The binder covers a mostly helical surface on an RNA-binding protein from Sulfolobaceae, where exposed nonpolar side chains lie among acidic and basic ones. It is a minibinder of 94 residues, and it meets this surface with its third and fourth helices and the loop between them.

Target sequence: MKLSNLSIIIFCHETENKDKILVALGDFFGSILKSSELIETKAEGHYGNSIEIIEYKLSGKNATEVANKIFNSFDYADLILLLSTLDERMEGSKLHLRIDKQRFIAEKKISLKDGDDIIKIIMSFKGKVTEQLKEELKQIANRNLHT

Starting binder: MDFVEKGNALLAQFESNHRSKNYTAGAAEHRAVLAELRREAEGNESRQQAVKILTAIHLFVLAKSRKFDWEDLGELVAEWNAELRRRDAEAARQ

Here is the predicted structure of the unmutated complex.
Amino acid sequence: MKLSNLSIIIFCHETENKDKILVALGDFFGSILKSSELIETKAEGHYGNSIEIIEYKLSGKNATEVANKIFNSFDYADLILLLSTLDERMEGSKLHLRIDKQRFIAEKKISLKDGDDIIKIIMSFKGKVTEQLKEELKQIANRNLHT
Amino acid sequence: MDFVEKGNALLAQFESNHRSKNYTAGAAEHRAVLAELRREAEGNESRQQAVKILTAIHLFVLAKSRKFDWEDLGELVAEWNAELRRRDAEAARQ
Repeated sequence: MKLSNLSIIIFCHETENKDKILVALGDFFGSILKSSELIETKAEGHYGNSIEIIEYKLSGKNATEVANKIFNSFDYADLILLLSTLDERMEGSKLHLRIDKQRFIAEKKISLKDGDDIIKIIMSFKGKVTEQLKEELKQIANRNLHT
Repeated sequence: MDFVEKGNALLAQFESNHRSKNYTAGAAEHRAVLAELRREAEGNESRQQAVKILTAIHLFVLAKSRKFDWEDLGELVAEWNAELRRRDAEAARQ
């Protein structure tokens, strides 16, 4: 399946080490992130605390390649959960994923997480793709199970 | 009941709760069974993955999700259960 674009959005709190986050992203995704548009926004709260919002935007072929890498990185348990909840995570042609930020930083592992302290991934697909995406995810799960 | 049978019984109760909109029925008992399965999964990575699946589905049902696909889940869980039993049998021979 083909994407129009993909966004990786990280909220870096003022007490966090931004460099560890950036190193983990580079280690996992490699040089393809060099072709992304990097957007950094600093937001200050009412009491002077700050959060940096780091967004990597990819388009076209690069977005599709990153999406495939993400889907192929899920373990079987996460693929089952993703498939069973896919309709809840879809908004039109967009898939919203919430990834465990701390596990990604420590282990370079893509894993689903509910709640906060997550990496947001937003995938914009060309057309209405929910059933086609289910079929692709089932194929990935089947390969994962038989390895 | 063995590990897989306990897990399947629990999952069937989750599905029944969700379809009947009786979301919290037996939640304390369900948490106790999950704790038992978690203990039985110590040192067993495949069983730990099964407990992760059951825990996530339980939380999803408690959150009153409207768009859960029980048919796809059932197919995937059946494949996983066959593989888990195969792995448990192999481990027991070592």

However plausible they look, all the structures and binding effects described here are computed, not measured. Each variant is made from the best design so far, called the parent, and is compared with it.

## Variant 1: A56M and F68Y

With A56M and F68Y, the binder's predicted hold on the target loosens sharply. In the parent, A56 on helix 3 rests against target L81, and F68 in the loop lies on target S84 and T85. The variant has no reliable modelled placement. Both edits add bulk, so crowding is plausible, but neither can be blamed alone.

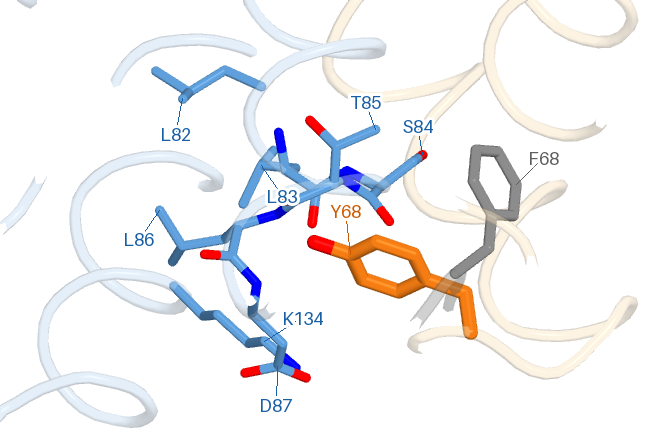
F68Y, overlaid on the parent's pose near target S84 and T85, with the old side chain gray, the new one orange and target residues blue. In every panel, a dashed line is a polar contact in that particular model; a bond that most other predictions lack is treated as absent in the text.

## Variant 2: I53P and R87L

With I53P and R87L in place, predicted binding is far weaker than for the parent. Binder I53 had nestled against target A77 and I80, while binder R87 only grazed target L145. No dependable complex emerges. Proline lacks a backbone NH and may disrupt helix 3, although losing the arginine could also matter.

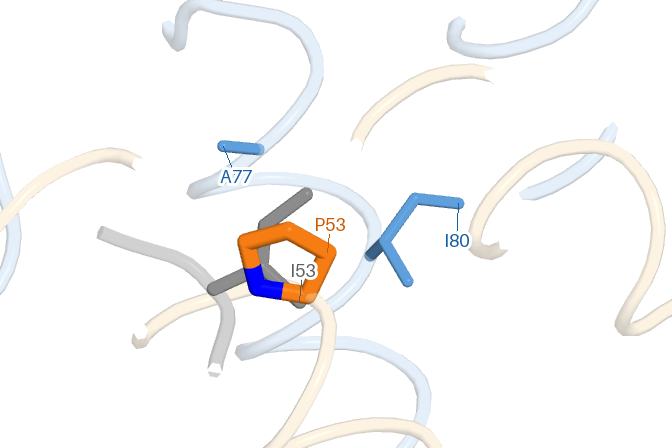
I53P beside target A77 and I80.

## Variant 3: R87S

Introduced into the binder, R87S gives a computed affinity that is badly compromised. This edit on helix 4 is enough by itself to leave the binder's placement uncertain. The arginine's faint contact with target L145 does not explain so large a loss.

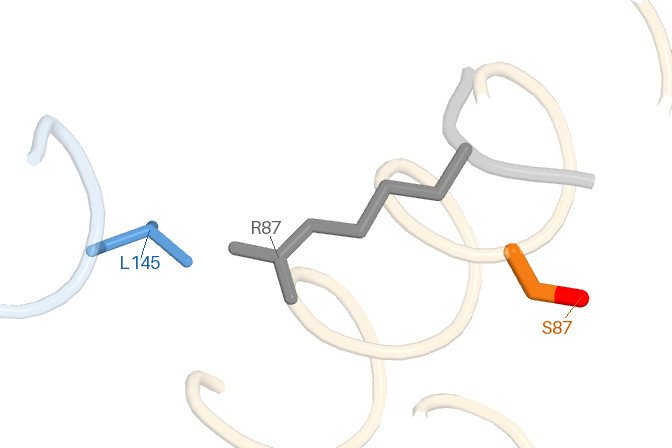
R87S, overlaid on the parent's pose beside target L145.

## Variant 4: A56G

Once A56G is made, the binder is expected to grip the target far more tightly than the parent does. Glycine gives up most of alanine's contact with target L81, but binder Q49 gains a hydrogen bond to the backbone of target A77. Although glycine usually destabilizes a helix, removing the methyl group may let this one settle better on the target. This variant becomes the parent.

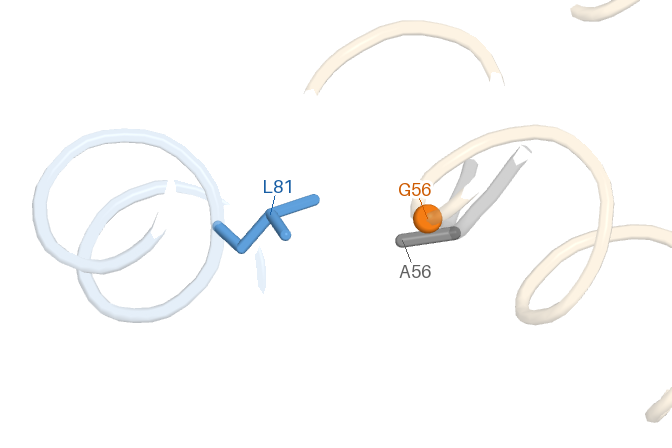
A56G beside target L81.

## Variant 5: Q49A

With Q49A, the modelled hold loosens greatly. On helix 3, the parent's Q49 lies against target D75 and hydrogen-bonds both to it and to the backbone of target A77. Alanine merely brushes A77, and the missing polar bonds probably account for much of the loss.

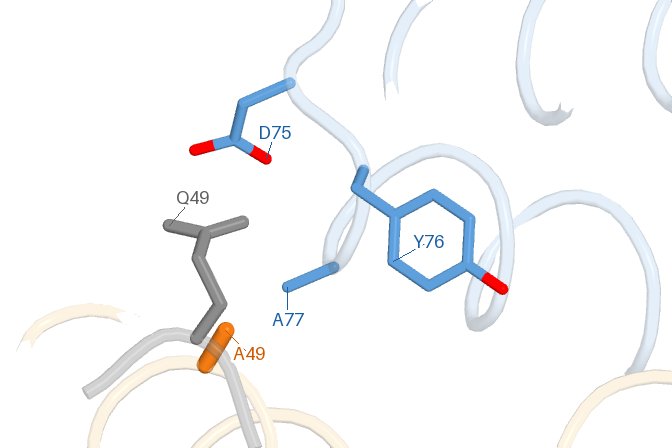
Q49A beside target D75, Y76 and A77.

## Variant 6: L76F

With L76F in place, predicted binding is about the same as for the parent. Both side chains reach from helix 4 to target I80 and L83, and the ring also meets target K138. Elsewhere, binder D69 is no longer close to the like-charged target D87. The site seems to accept a larger nonpolar group without rewarding it, and leucine stays.

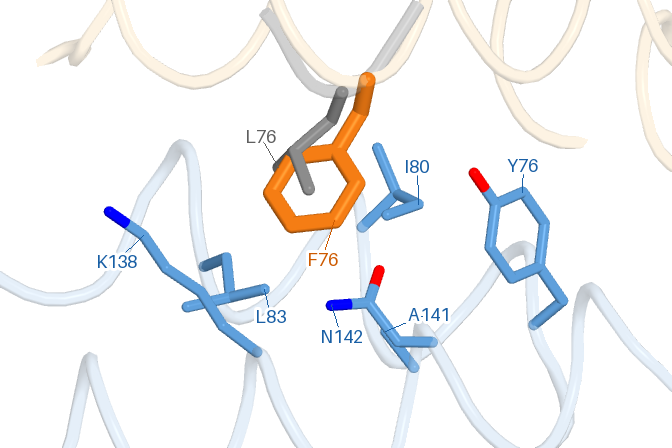
L76F among target I80, L83, K138 and their neighbours.

## Variant 7: R87M

Introducing R87M severely compromises the predicted affinity. In the current parent, R87 donates a hydrogen bond to the backbone of target L145. Methionine is also long, but it cannot donate that bond, and the variant finds no convincing fit. Taken with R87S, this suggests that arginine's combination of reach and a charged tip matters.

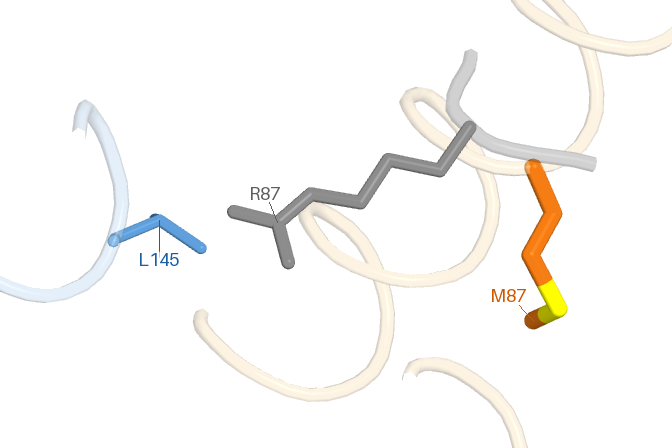
R87M, overlaid on the parent's pose next to target L145.

## Variant 8: Q49L

Once Q49L is made, the binder is predicted to grip more loosely than the parent. Leucine loses glutamine's hydrogen bonds to target D75 and A77 and only skims A77. The drop is clear, though smaller than with alanine, so similar bulk appears to be an incomplete substitute for the amide.

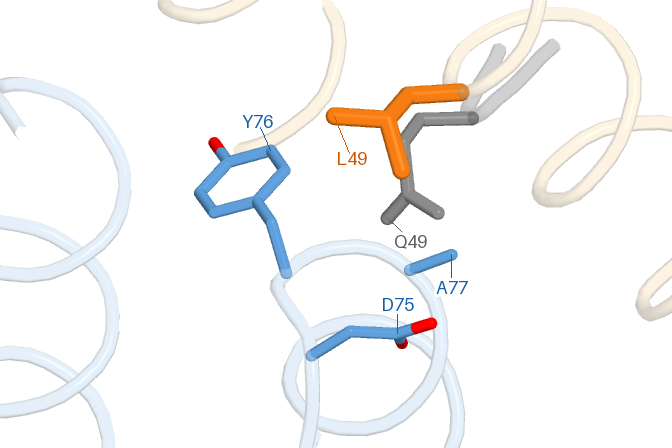
Q49L next to target D75, Y76 and A77.

## Variant 9: S65R

With S65R, the computed hold tightens. Serine in the binder's loop scarcely reaches target E88, whereas arginine lies along it and forms a salt bridge with target D114. Binder D69 also ceases to sit near the like-charged target D87. A long, positive side chain seems well suited to this acidic patch, and S65R joins A56G in the parent.

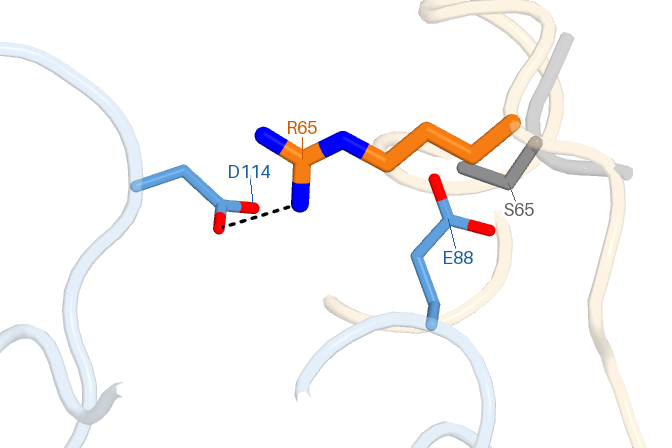
S65R with target E88 and D114.

## Variant 10: Q49H and F60R

With Q49H and F60R in place, modelled binding is much weaker than for the parent. There, binder Q49 hydrogen-bonds to target D75 and the backbone of target Y76 and A77, while F60, also on helix 3, leans on target T85 and E88. The new contacts cannot be assigned with confidence. Histidine may miss glutamine's bonding geometry, or arginine may replace the ring poorly, but the effects are not separated.

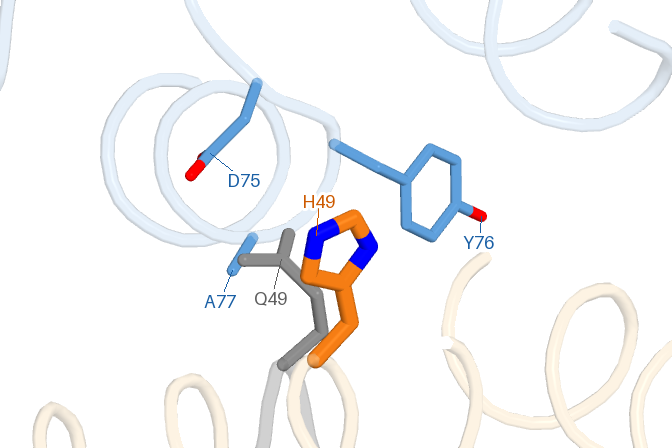
Q49H near target D75, Y76 and A77.

## Variant 11: K67L

Introduced into the binder's loop, K67L gives a much poorer predicted affinity. The parent's lysine runs alongside target D87 and E88, and its backbone hydrogen-bonds to E88. With leucine, no trustworthy arrangement appears. Leucine has the same backbone groups, so the likely problem is a branched, uncharged side chain beside these acids.

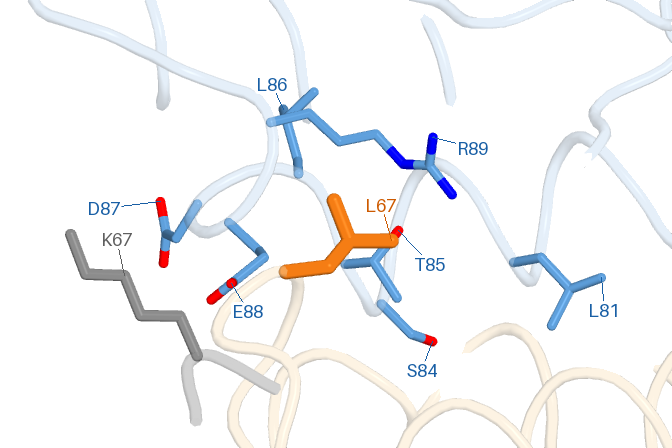
K67L, overlaid on the parent's pose near target D87, E88 and their neighbours.

## Variant 12: Q49R

Once Q49R is made, the expected grip is far looser than the parent's. Arginine might seem a natural partner for target D75, yet the variant has no well-defined position on the target. Glutamine's shorter amide probably fits between that aspartate and the backbone of target Y76 and A77 in a way arginine cannot.

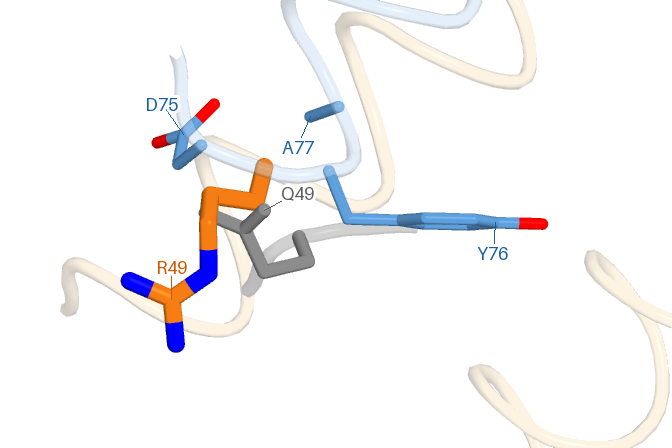
Q49R with target D75, Y76 and A77.

## Variant 13: R66V and L73F

With R66V and L73F, the predicted hold slackens greatly. In the parent, loop residue R66 lightly touches target E88, and L73 on helix 4 grazes target I80 and S84. The variant sits differently: its V66 meets target T41, and its F73 has no consistent partner. Binder Q49 loses its hydrogen bond to target D75, and binder I53 leaves target I80. The shift probably explains the loss, and either edit could cause it.

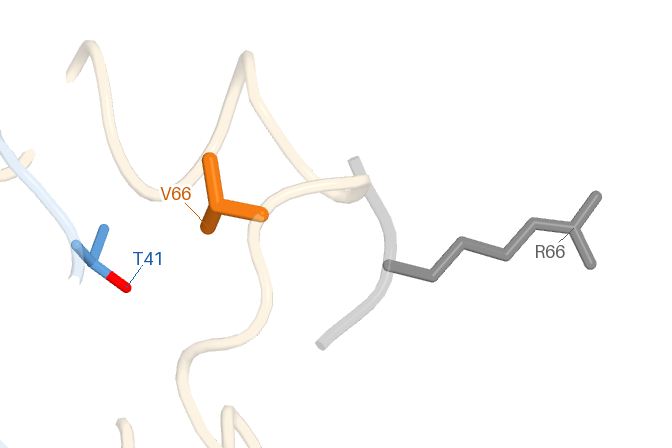
R66V near target T41, with the parent overlaid on the new pose.

## Variant 14: S46L and W80M

With S46L and W80M in place, predicted binding is stronger than for the parent. On helix 3, S46 had no lasting target contact, but leucine reaches target Y76 and L145. On helix 4, W80 had touched both, and methionine keeps only Y76. Binder Q49 now presses against target Y76 and A77, and binder D72 gains a salt bridge with target K134, while binder K67 loses its backbone hydrogen bond to target E88. The new side chains may share the nonpolar patch more comfortably, though neither is tested alone. Both are carried forward.

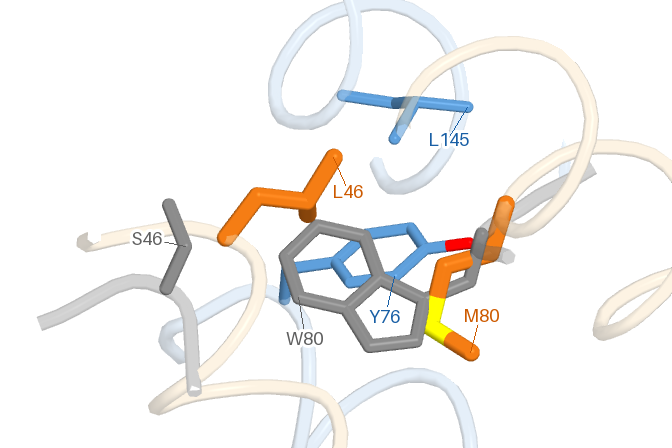
S46L and W80M with target Y76 and L145.

## Variant 15: E75L

Introduced into helix 4, E75L leaves the computed affinity essentially conserved. Glutamate had only fringe contact with target K138, and leucine makes no steady contact. The salt bridge from binder D72 to target K134 disappears at no evident cost. The position seems peripheral, and the edit is not kept.

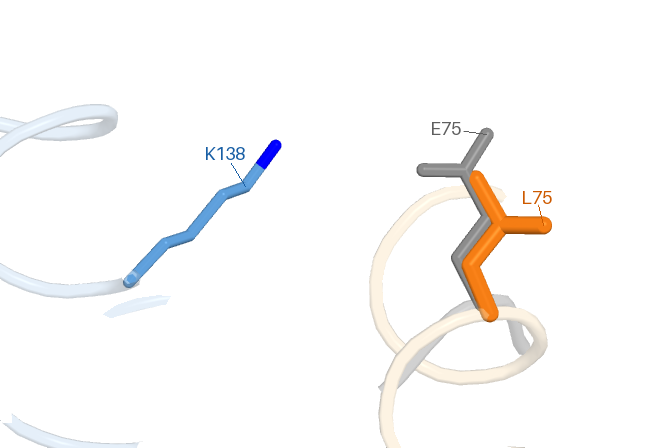
E75L near target K138.

## What the predictions favor

The best design is variant 14, which carries S46L, A56G, S65R and W80M and is predicted to bind far better than the start.

Final binder: MDFVEKGNALLAQFESNHRSKNYTAGAAEHRAVLAELRREAEGNELRQQAVKILTGIHLFVLAKRRKFDWEDLGELVAEMNAELRRRDAEAARQ

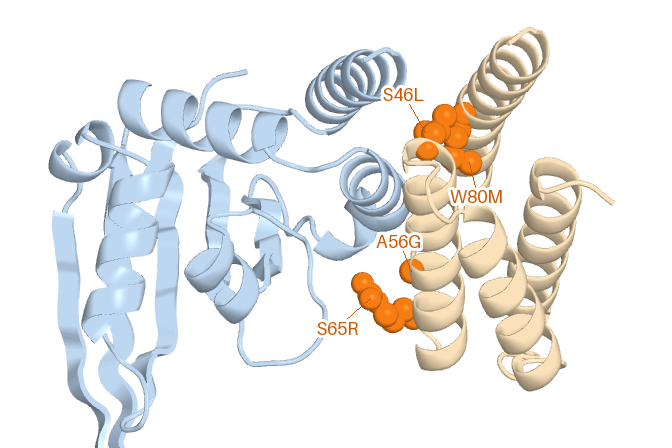
The final complex, with the target pale blue, the binder pale orange and the side chains that differ from the start as orange spheres.

On helix 3, the predictions favor glycine at binder position 56 and glutamine at 49, where it hydrogen-bonds to target D75 and the adjacent backbone. They favor long, basic side chains at binder positions 65 and 67, facing the acidic patch of target D87, E88 and D114, and arginine at 87, reaching the backbone of target L145. Leucine at 46 and methionine at 80 are favored as a pair over target Y76 and L145. At binder position 76, either leucine or phenylalanine suits target I80 and L83.

Other modelled contacts are not tested individually. Binder I53, F60 and F68 supply nonpolar packing, and binder K52 pairs with target D75 and D78. Binder D69 and D72 engage the basic patch of target K134 and K138.

The predictions argue against replacing binder Q49, even with a residue of similar size or a charge that complements the target, and against uncharged side chains at 67 or 87. Proline at 53, arginine at 60, valine at 66 and extra bulk at 56, 68 or 73 also warrant caution, although each appears only in a pair of edits.